Side-chain preferences of a minibinder against a Panagrolaimus purple acid phosphatase

This site asks a binder to satisfy several kinds of chemistry at once. Its strands present greasy side chains alongside tyrosines, whose hydroxyls can take polar partners, while the surrounding loops carry histidines and arginines. The target is a purple acid phosphatase from Panagrolaimus, and the binder is an 82-residue miniprotein. All structures and outcomes here come from a prediction model, and real binding may differ.

Target sequence: MVIAGNHENDHKNFSHFHHRFRMPGEVGGHHNNQYYSYDVGSAHFFGVSTEYYGYKNEYGTAPILSQYNWLNNDLQKANTNRGSRPWIIGYQHRPFYCSNTHCPIDEEPFIRIGDNNIPGLEPVYIKNKIDLQFWGHMHSYERFYPIANMFPQDNGQSSYTYHNAAAPAYVITGSAGCHTPKTPFGTPHPGSVFRSDDYGYTIMSVYNHTHIHLYQWSVDQHKNIDNFWITKDIGH

Starting binder: SSPWKLVGFFIISSGDDDDDERLVFFIFQNIETGIIKVVIVAMPPGDDDRIEAVADEIKAIAEENDEDAEEFFELLPEILRS

The predicted pose of the binder on its target:
């Protein structure tokens, strides 16, 4: 499946910040492929651009506001369909939290919390109860407890099973192509559960309406080095 | 034929001047069980059109695999970097 503008020779549609994708069926949101959503089976997937925040001085606040409005509407619609598609899973390039010595949160907190002129993204995810957000940017793998406002939230279980979690789960998965130099870890974020700078890959399985499993495969060690479940009761 | 179908992929890029590798999400669905499998890889900076060609190749390979595709999903990132 191909998204309009994604396969065209229109260089204006490939501006500085784009997601490129090929999905079957209809896809919501197509703003030069910067933010969009799509459904697969029991899951609603969405993507947003954190680069609008990173380049705010160049592009102004209008793209941030347009994305914010779109995202709220998209996630509200997805929430009305939790009976059929209970899982809401997203991705963005820049993390809200990380344990690396050069973590963007210390320099660009407005991506997470906004400021006087722009809304942040974390309140939207918390309000709409997304289940999982993937992050890149850092050349490492890092898994967090469900977190809101800098603090781990109730997950009902252990560090290996997040049951009926009270906040989104977050995973940084940027280590798949990182060889050297790696971004070193510093003092772990209080919500951090597991960290690795191994070359590796994240694999997620959405089994059904109640169970998601994730694991990190380490190419350096030739084994699974971290795994966990996200689970919920029917209707939750 | 394999019950696993590549239903889509997407690429997260950070901009034209960014030297960071790009994240690519390859999304598969098992048409017999409905299970969704997502393999998340970072790929070298480069031509986005090449990634689409690689995704078409991966789709063909995944559709030709037998019923036990678990090892394929773990090897896919190595295939992509070769």
């Amino acid at each position: 499946m191909v998204i309009a503008g994604n396969h065209e020779n229109d260089h204006k549609n490939f501006s500085h910040f784009h997601h490129r994708f090929r999905m079957p069926g209809e896809v919501g949101g197509h703003h030069n492929n910067q933010y969009y959503s799509y459904d697969v089976g029991s899951a609603h997937f969405f993507g947003v651009s954190t680069e609008y925040y990173g380049y705010k001085n160049e592009y102004g606040t209008a793209p941030i506001l347009s994305q914010y409005n779109w995202l709220n509407n998209d996630l509200q619609k997805a929430n009305t369909n939790r009976g059929s598609r209970p899982w809401i899973i997203g991705y963005q390039h820049r993390p809200f939290y990380c344990s690396n010595t050069h973590c963007p949160i210390d320099e660009e907190p407005f991506i997470r919390i906004g400021d006087n002129n722009i809304p942040g993204l974390e309140p939207v995810y918390i309000k709409n109860k997304i289940d999982l957000q993937f992050w890149g940017h850092m050349h490492s793998y890092e898994r967090f407890y469900p977190i809101a406002n800098m603090f781990p939230q109730d997950n009902g279980q252990s560090s290996y099973t997040y049951h009926n979690a009270a906040a989104p789960a977050y995973v940084i998965t940027g280590s798949a192509g990182c060889h050297t130099p790696k971004t070193p870890f510093g003092t772990p974020h209080p919500g951090s559960v597991f960290r690795s700078d191994d070359y590796g890959y994240t694999i997620m399985s959405v089994y059904n309406h109640t169970h998601i499993h994730l694991y990190q495969w380490s190419v350096d060690q030739h084994k699974n080095i971290d795994n966990f479940w996200i689970t919920k009761d029917i209707g939750h | 034929s394999s019950p696993w179908k590549l239903v889509g992929f997407f690429i997260i890029s950070s901009g034209d001047d960014d030297d960071d590798e790009r994240l690519v999400f390859f999304i598969f669905q098992n048409i017999e069980t409905g299970i969704i499998k997502v393999v998340i890889v970072a790929m070298p900076p480069g031509d986005d059109d090449r990634i689409e060609a690689v995704a078409d190749e991966i789709k063909a390979i995944a559709e030709e695999n037998d019923e036990d595709a678990e090892e394929f999903f773990e090897l896919l990132p190595e295939i992509l970097r070769s």

Each mutant is compared with the reference, the best design up to that point. Substitutions are always in the binder, and the residues they contact belong to the target.

The first mutant changes Phe10 to Asn, Ser13 to Asp and Leu23 to Arg. In the first strand, Phe10 rests on target Tyr36, Tyr38 and Tyr91; loop residue Ser13 has no lasting partner; and Leu23, in the second strand, meets Gly136. The combination is predicted to be beneficial and becomes the reference. Asn10 hydrogen-bonds to Tyr36 and Tyr38, Arg23 reaches Gly174 and bonds to the Thr173 backbone, and Asp13 stays free. Satisfying these polar groups may explain the gain, although the contributions cannot be separated.

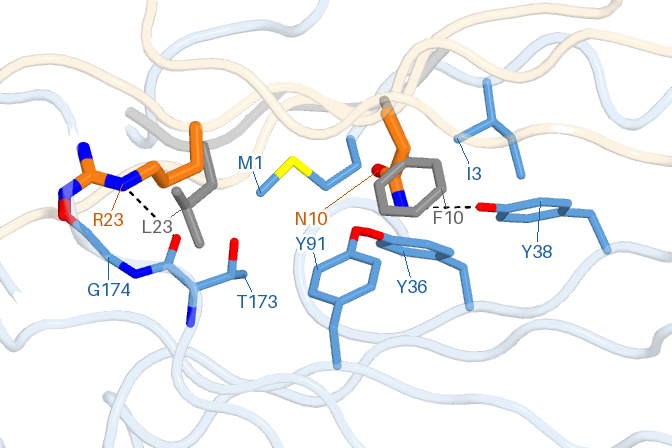
Phe10 to Asn and Leu23 to Arg near target Tyr36, Tyr38 and Thr173, with old side chains gray, new ones orange and target residues blue. These views use one predicted model apiece and draw its polar contacts as dashes; the text goes by what most predictions agree on, which may be fewer bonds.

Next come Asn10 to Gln, Ile11 to Leu and Ile36 to Val. Asn10 bonds to the tyrosine pair, Ile11 grazes target Met1, and Ile36, in the third strand, lies against Val40, Gly41 and Val206. The predicted effect is neutral, so the reference stands. Gln10 keeps the tyrosine bonds and adds Phe21, suggesting that either amide fits. Leu11 has no steady partner, and Val36 covers less surface but retains the backbone bond to Val206.

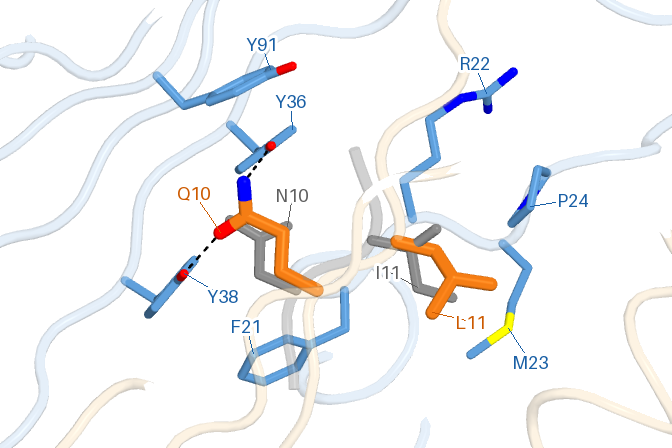
Asn10 to Gln and Ile11 to Leu beside target Phe21, Tyr36 and Tyr38.

Binder Arg22 to Phe is paired with Asp48 to Glu. The arginine, in the second strand, makes no stable contact, while Asp48, in the first helix, leans on target Arg20. This mutant ranks better and is carried forward. Phe22 also stays off the target and Glu48 only brushes Arg20, so their own contacts do not explain the result. The effect may be indirect, since binder loop residues Ser14 and Asp19 now engage His93, and Asp17 engages Tyr55.

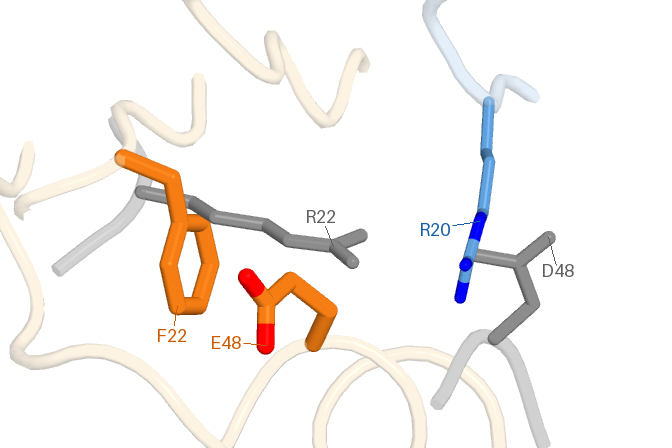
Asp48 to Glu and binder Arg22 to Phe with target Arg20, the old binder superimposed on the new pose.

Gly15 to Phe and Val39 to Thr alter a loop glycine that skims target Glu51 and Tyr55 and a third-strand valine that sits on Ile203. The pair is predicted to be harmless but brings no gain, and is not kept. Phe15 finds no partner, and Thr39 leaves Ile203. The loop trades contacts, with binder Asp13 gaining hydrogen bonds as Asp16 and Asp17 lose theirs, which may even out.

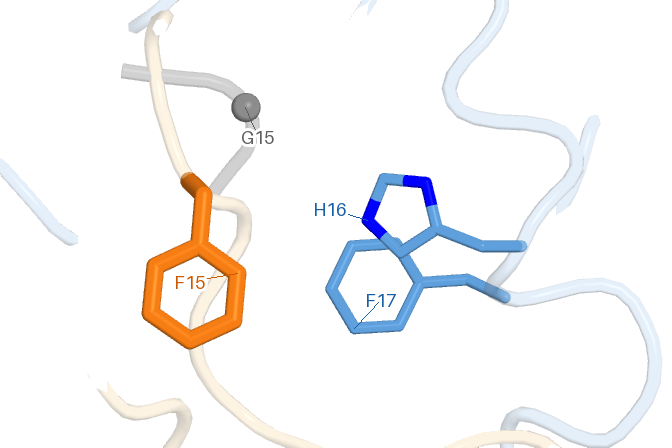
Gly15 to Phe near target His16 and Phe17.

Another mutant combines Phe9 to Tyr with Pro77 to Phe. Phe9 packs against target Arg22 and pairs with its backbone, and Pro77, in the second helix, touches Tyr201. The result is a better predicted binder, which takes over as the reference. Tyr9 preserves the existing contacts, whereas Phe77 spreads across Tyr199, Tyr201 and Val219. This broader aromatic packing is a plausible cause, though neither substitution is tested alone.

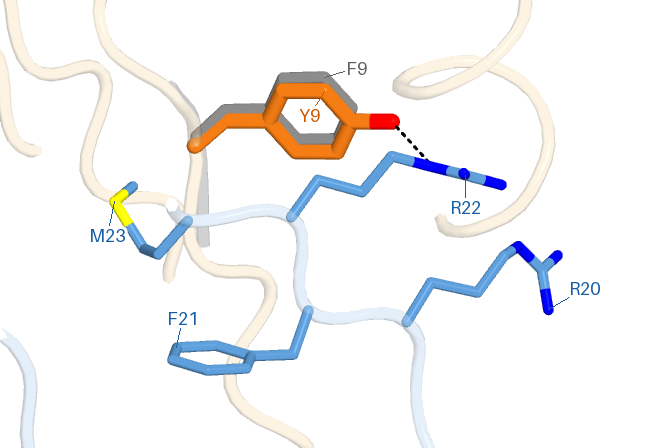
Phe9 to Tyr alongside target Arg20, Phe21 and Arg22.

Ile27 to Phe and Pro44 to Phe introduce rings at a second-strand position that contacts target Tyr38 and Val40 and at a loop position with no regular partner. The mutant ranks far worse and is discarded. Phe27 additionally reaches Met23 and Phe45, Phe44 meets His179, and the binder shifts on the target. The added bulk may be accommodated only by displacing the rest of the interface.

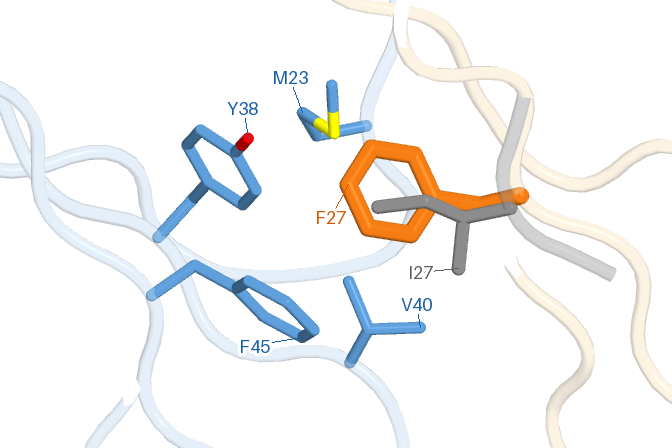
Ile27 to Phe among target Met23, Tyr38, Val40 and Phe45.

Pro44 to Phe is also tried with Ala42 to Pro, at a third-strand position in light contact with target Gly174 and Ser175. These substitutions are predicted to be deleterious and are dropped. Pro42 makes only glancing contacts, Phe44 settles on Gly177, and the binder moves, breaking the bonds from its Asp20 to His93 and His137. Phe44 is common to both displaced mutants, which makes it a suspect.

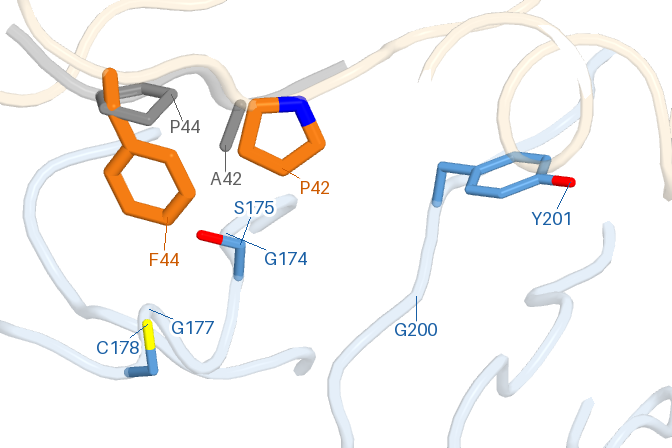
Ala42 to Pro and Pro44 to Phe by target Gly174, Ser175 and Gly177.

Ala42 to Pro then accompanies Gly15 to Asp. In the reference, Ala42 skirts target Gly174 and Ser175, and Gly15 lightly touches Phe17 and Glu51. The ranking is essentially unchanged, as is the choice of reference. Pro42 fits against Gly174, Ser175 and Ala176, and Asp15 bonds to His18, while binder Ser14 and Asp16 lose contacts. Proline seems tolerable here, which strengthens the suspicion of Phe44.

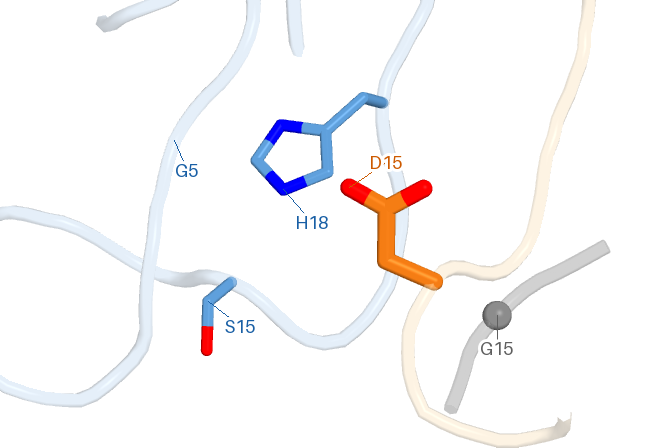
Gly15 to Asp near target His18, with the old binder overlaid on the new pose.

Val7 to Leu, Ile12 to Pro and Val41 to Ala affect strand residues that respectively contact target Val40, rest on Tyr91 and graze Tyr201. Together they are predicted to be neutral and are not adopted. Leu7 sits more loosely, Pro12 stays on Tyr91, and Ala41 closes on Tyr201. The binder shifts, and new contacts from its Asp13 may offset losses along the third strand.

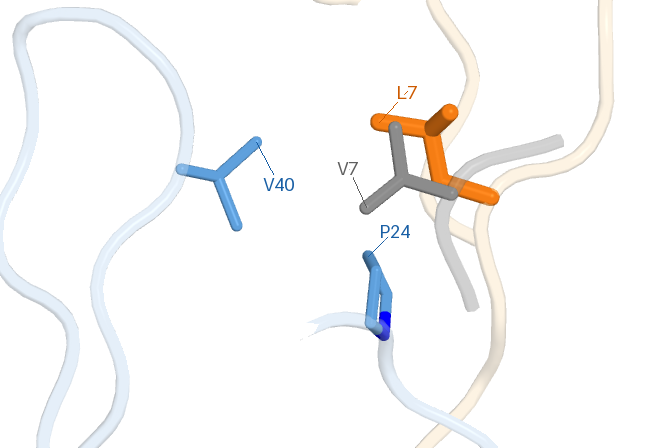
Val7 to Leu beside target Pro24 and Val40.

The following mutant carries Ile11 to Met, Asp20 to Asn and Gln29 to Arg. Ile11 brushes target His19 and Arg20, loop residue Asp20 hydrogen-bonds to His93 and His137, and Gln29, in the second strand, skims Val40 and Gly41. It is a poorer predicted binder and is set aside. Met11 gains a backbone bond to Arg20 and Arg29 remains peripheral, but Asn20 loses both histidines. A carboxylate may hold them better than a neutral amide does.

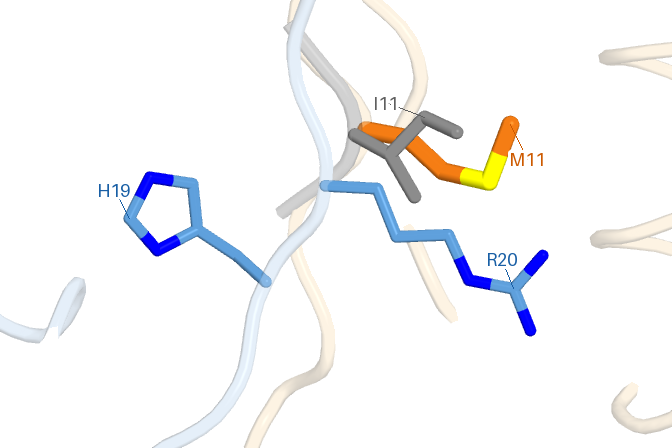
Ile11 to Met next to target His19 and Arg20.

Tyr9 to Arg, Asp20 to Ile and Phe77 to Lys replace the partners of target Arg22, the histidine pair and the Tyr199, Tyr201 and Val219 patch. The set is predicted to be very harmful, and the reference is retained. In a shifted pose, Arg9 pairs with the Met1 backbone instead, perhaps repelled by Arg22. Ile20, whose side chain cannot hydrogen-bond, disengages, and Lys77 scarcely reaches its patch. Any of these losses could contribute.

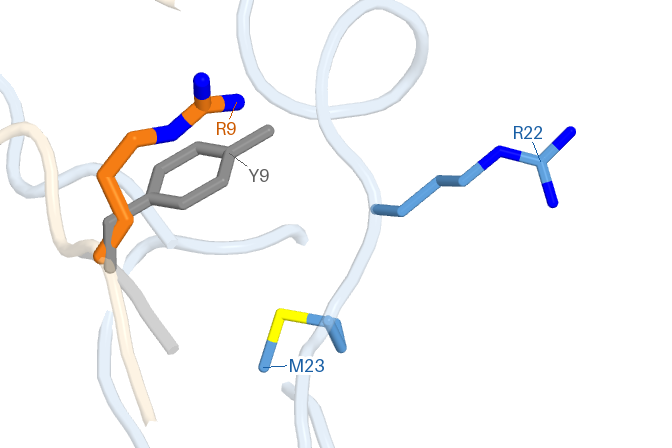
Tyr9 to Arg near target Arg22 and Met23.

Val38 to Ala and Glu52 to Gln change a third-strand residue that packs against target Phe45 and Met204 and a first-helix residue salt-bridged to Arg20 and Arg22. This pair ranks much worse and is rejected. Ala38 keeps its backbone bond to Met204 but falls short of Phe45, Gln52 manages only a hydrogen bond to Arg22, and the binder moves. Lost hydrophobic filling and lost charge pairing are both credible causes.

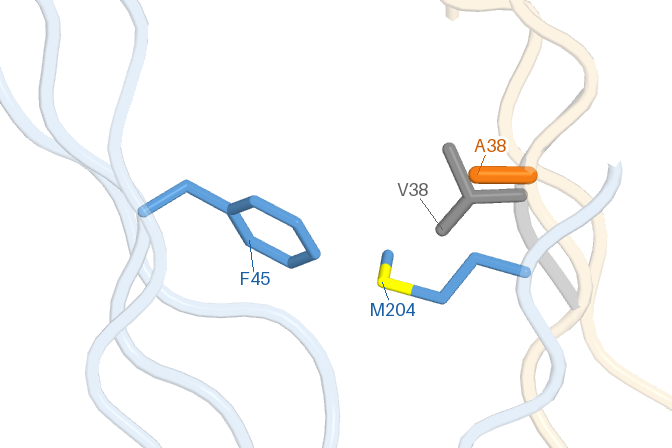
Val38 to Ala with target Phe45 and Met204.

Phe25 to Val is made with Glu48 to Gln and Asp49 to Glu. Phe25, in the second strand, lies on target Tyr91 and Phe134, while in the first helix Glu48 grazes Arg20 and Asp49 salt-bridges it. A far poorer predicted binder results, and it is not kept. The pose changes, Val25 reaches only Tyr91, and both helix residues lose Arg20. The smaller side chain probably underfills the aromatic patch, though the lost salt bridge may matter too.

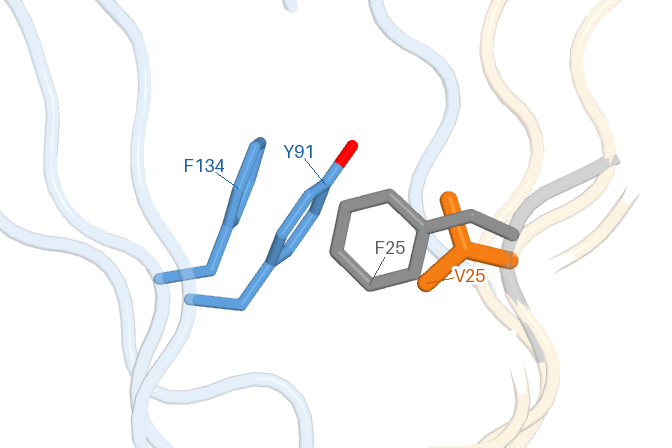
Phe25 to Val against target Tyr91 and Phe134.

Ile12 to Val and Phe25 to Met both alter residues resting on target Tyr91, with Phe25 also covering Phe134. The mutant is predicted to be deleterious and is abandoned. Val12 keeps Tyr91, but Met25 moves to Phe45, and the displaced binder loses the pairing of its Tyr9 with Arg22. Since the mutant with Pro12 holds its rank, loss of the ring at position 25 is the likelier cause.

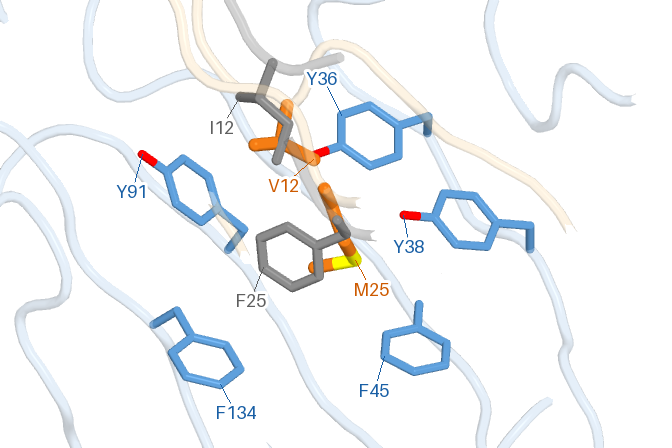
Ile12 to Val and Phe25 to Met among target Phe45, Tyr91 and Phe134.

Tyr9 to Trp, Glu21 to Leu and Ile35 to Val modify the contacts with target Arg22, His139 and Tyr207, respectively. The combination ranks worse, leaving the reference in place. Trp9 and Val35 keep their partners, and Leu21, in the loop, adds Ala176 and Thr180. However, the binder shifts, losing hydrogen bonds from its Asp20 to His137 and from its Lys37 to Ser205, which may outweigh the added packing.

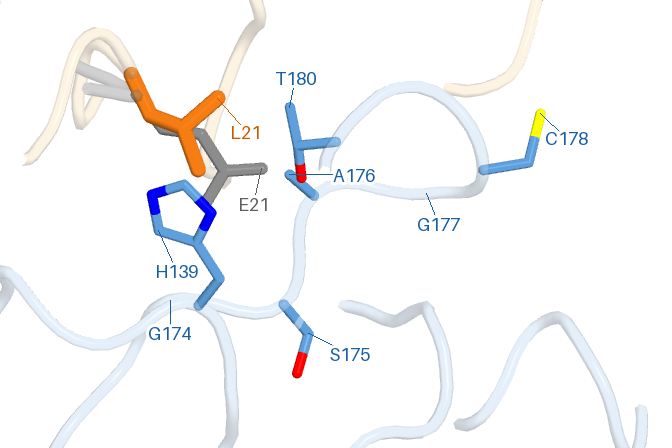
Glu21 to Leu near target His139, Ala176 and Thr180.

The best design overall is the reference established by Phe9 to Tyr and Pro77 to Phe, which also carries Asn10, Asp13, Phe22, Arg23 and Glu48. It ranks far better than the starting binder, and its interface is predicted with confidence.

Final binder: SSPWKLVGYNIIDSGDDDDDEFRVFFIFQNIETGIIKVVIVAMPPGDEDRIEAVADEIKAIAEENDEDAEEFFELLFEILRS

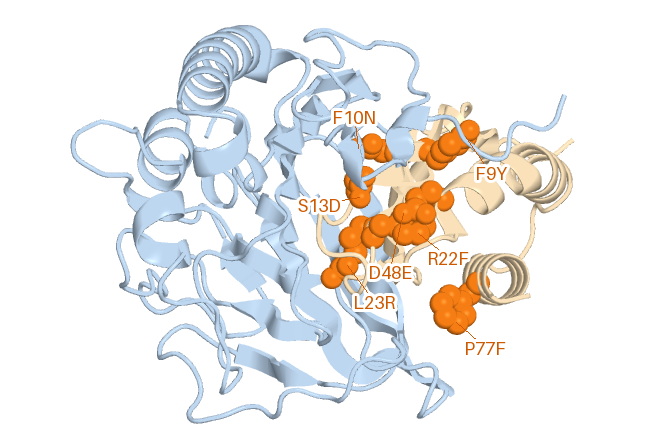
The final complex, with the target pale blue, the binder pale orange and side chains that differ from the start as orange spheres.

The predictions favor a binder whose Ile36, Val38 and Ile40 pair through the backbone with target Val206, Met204 and Thr202, and whose residue 9 pairs with target Arg22. Around this frame they favor phenylalanine at 25 for target Tyr91 and Phe134, an aromatic ring at 77 for Tyr199 and Tyr201, and branched aliphatic side chains at 27 and 38. The preferred polar partners are an amide at 10 for target Tyr36 and Tyr38, arginine at 23 for the Thr173 backbone, aspartate at 20 for His93 and His137, and acids at 49 and 52 for the arginines. Although every inference rests on combined substitutions, the predictions argue against shrinking residues 25 or 38, removing those acids, placing positive charge at 9 or 77, and adding rings at 27 or 44.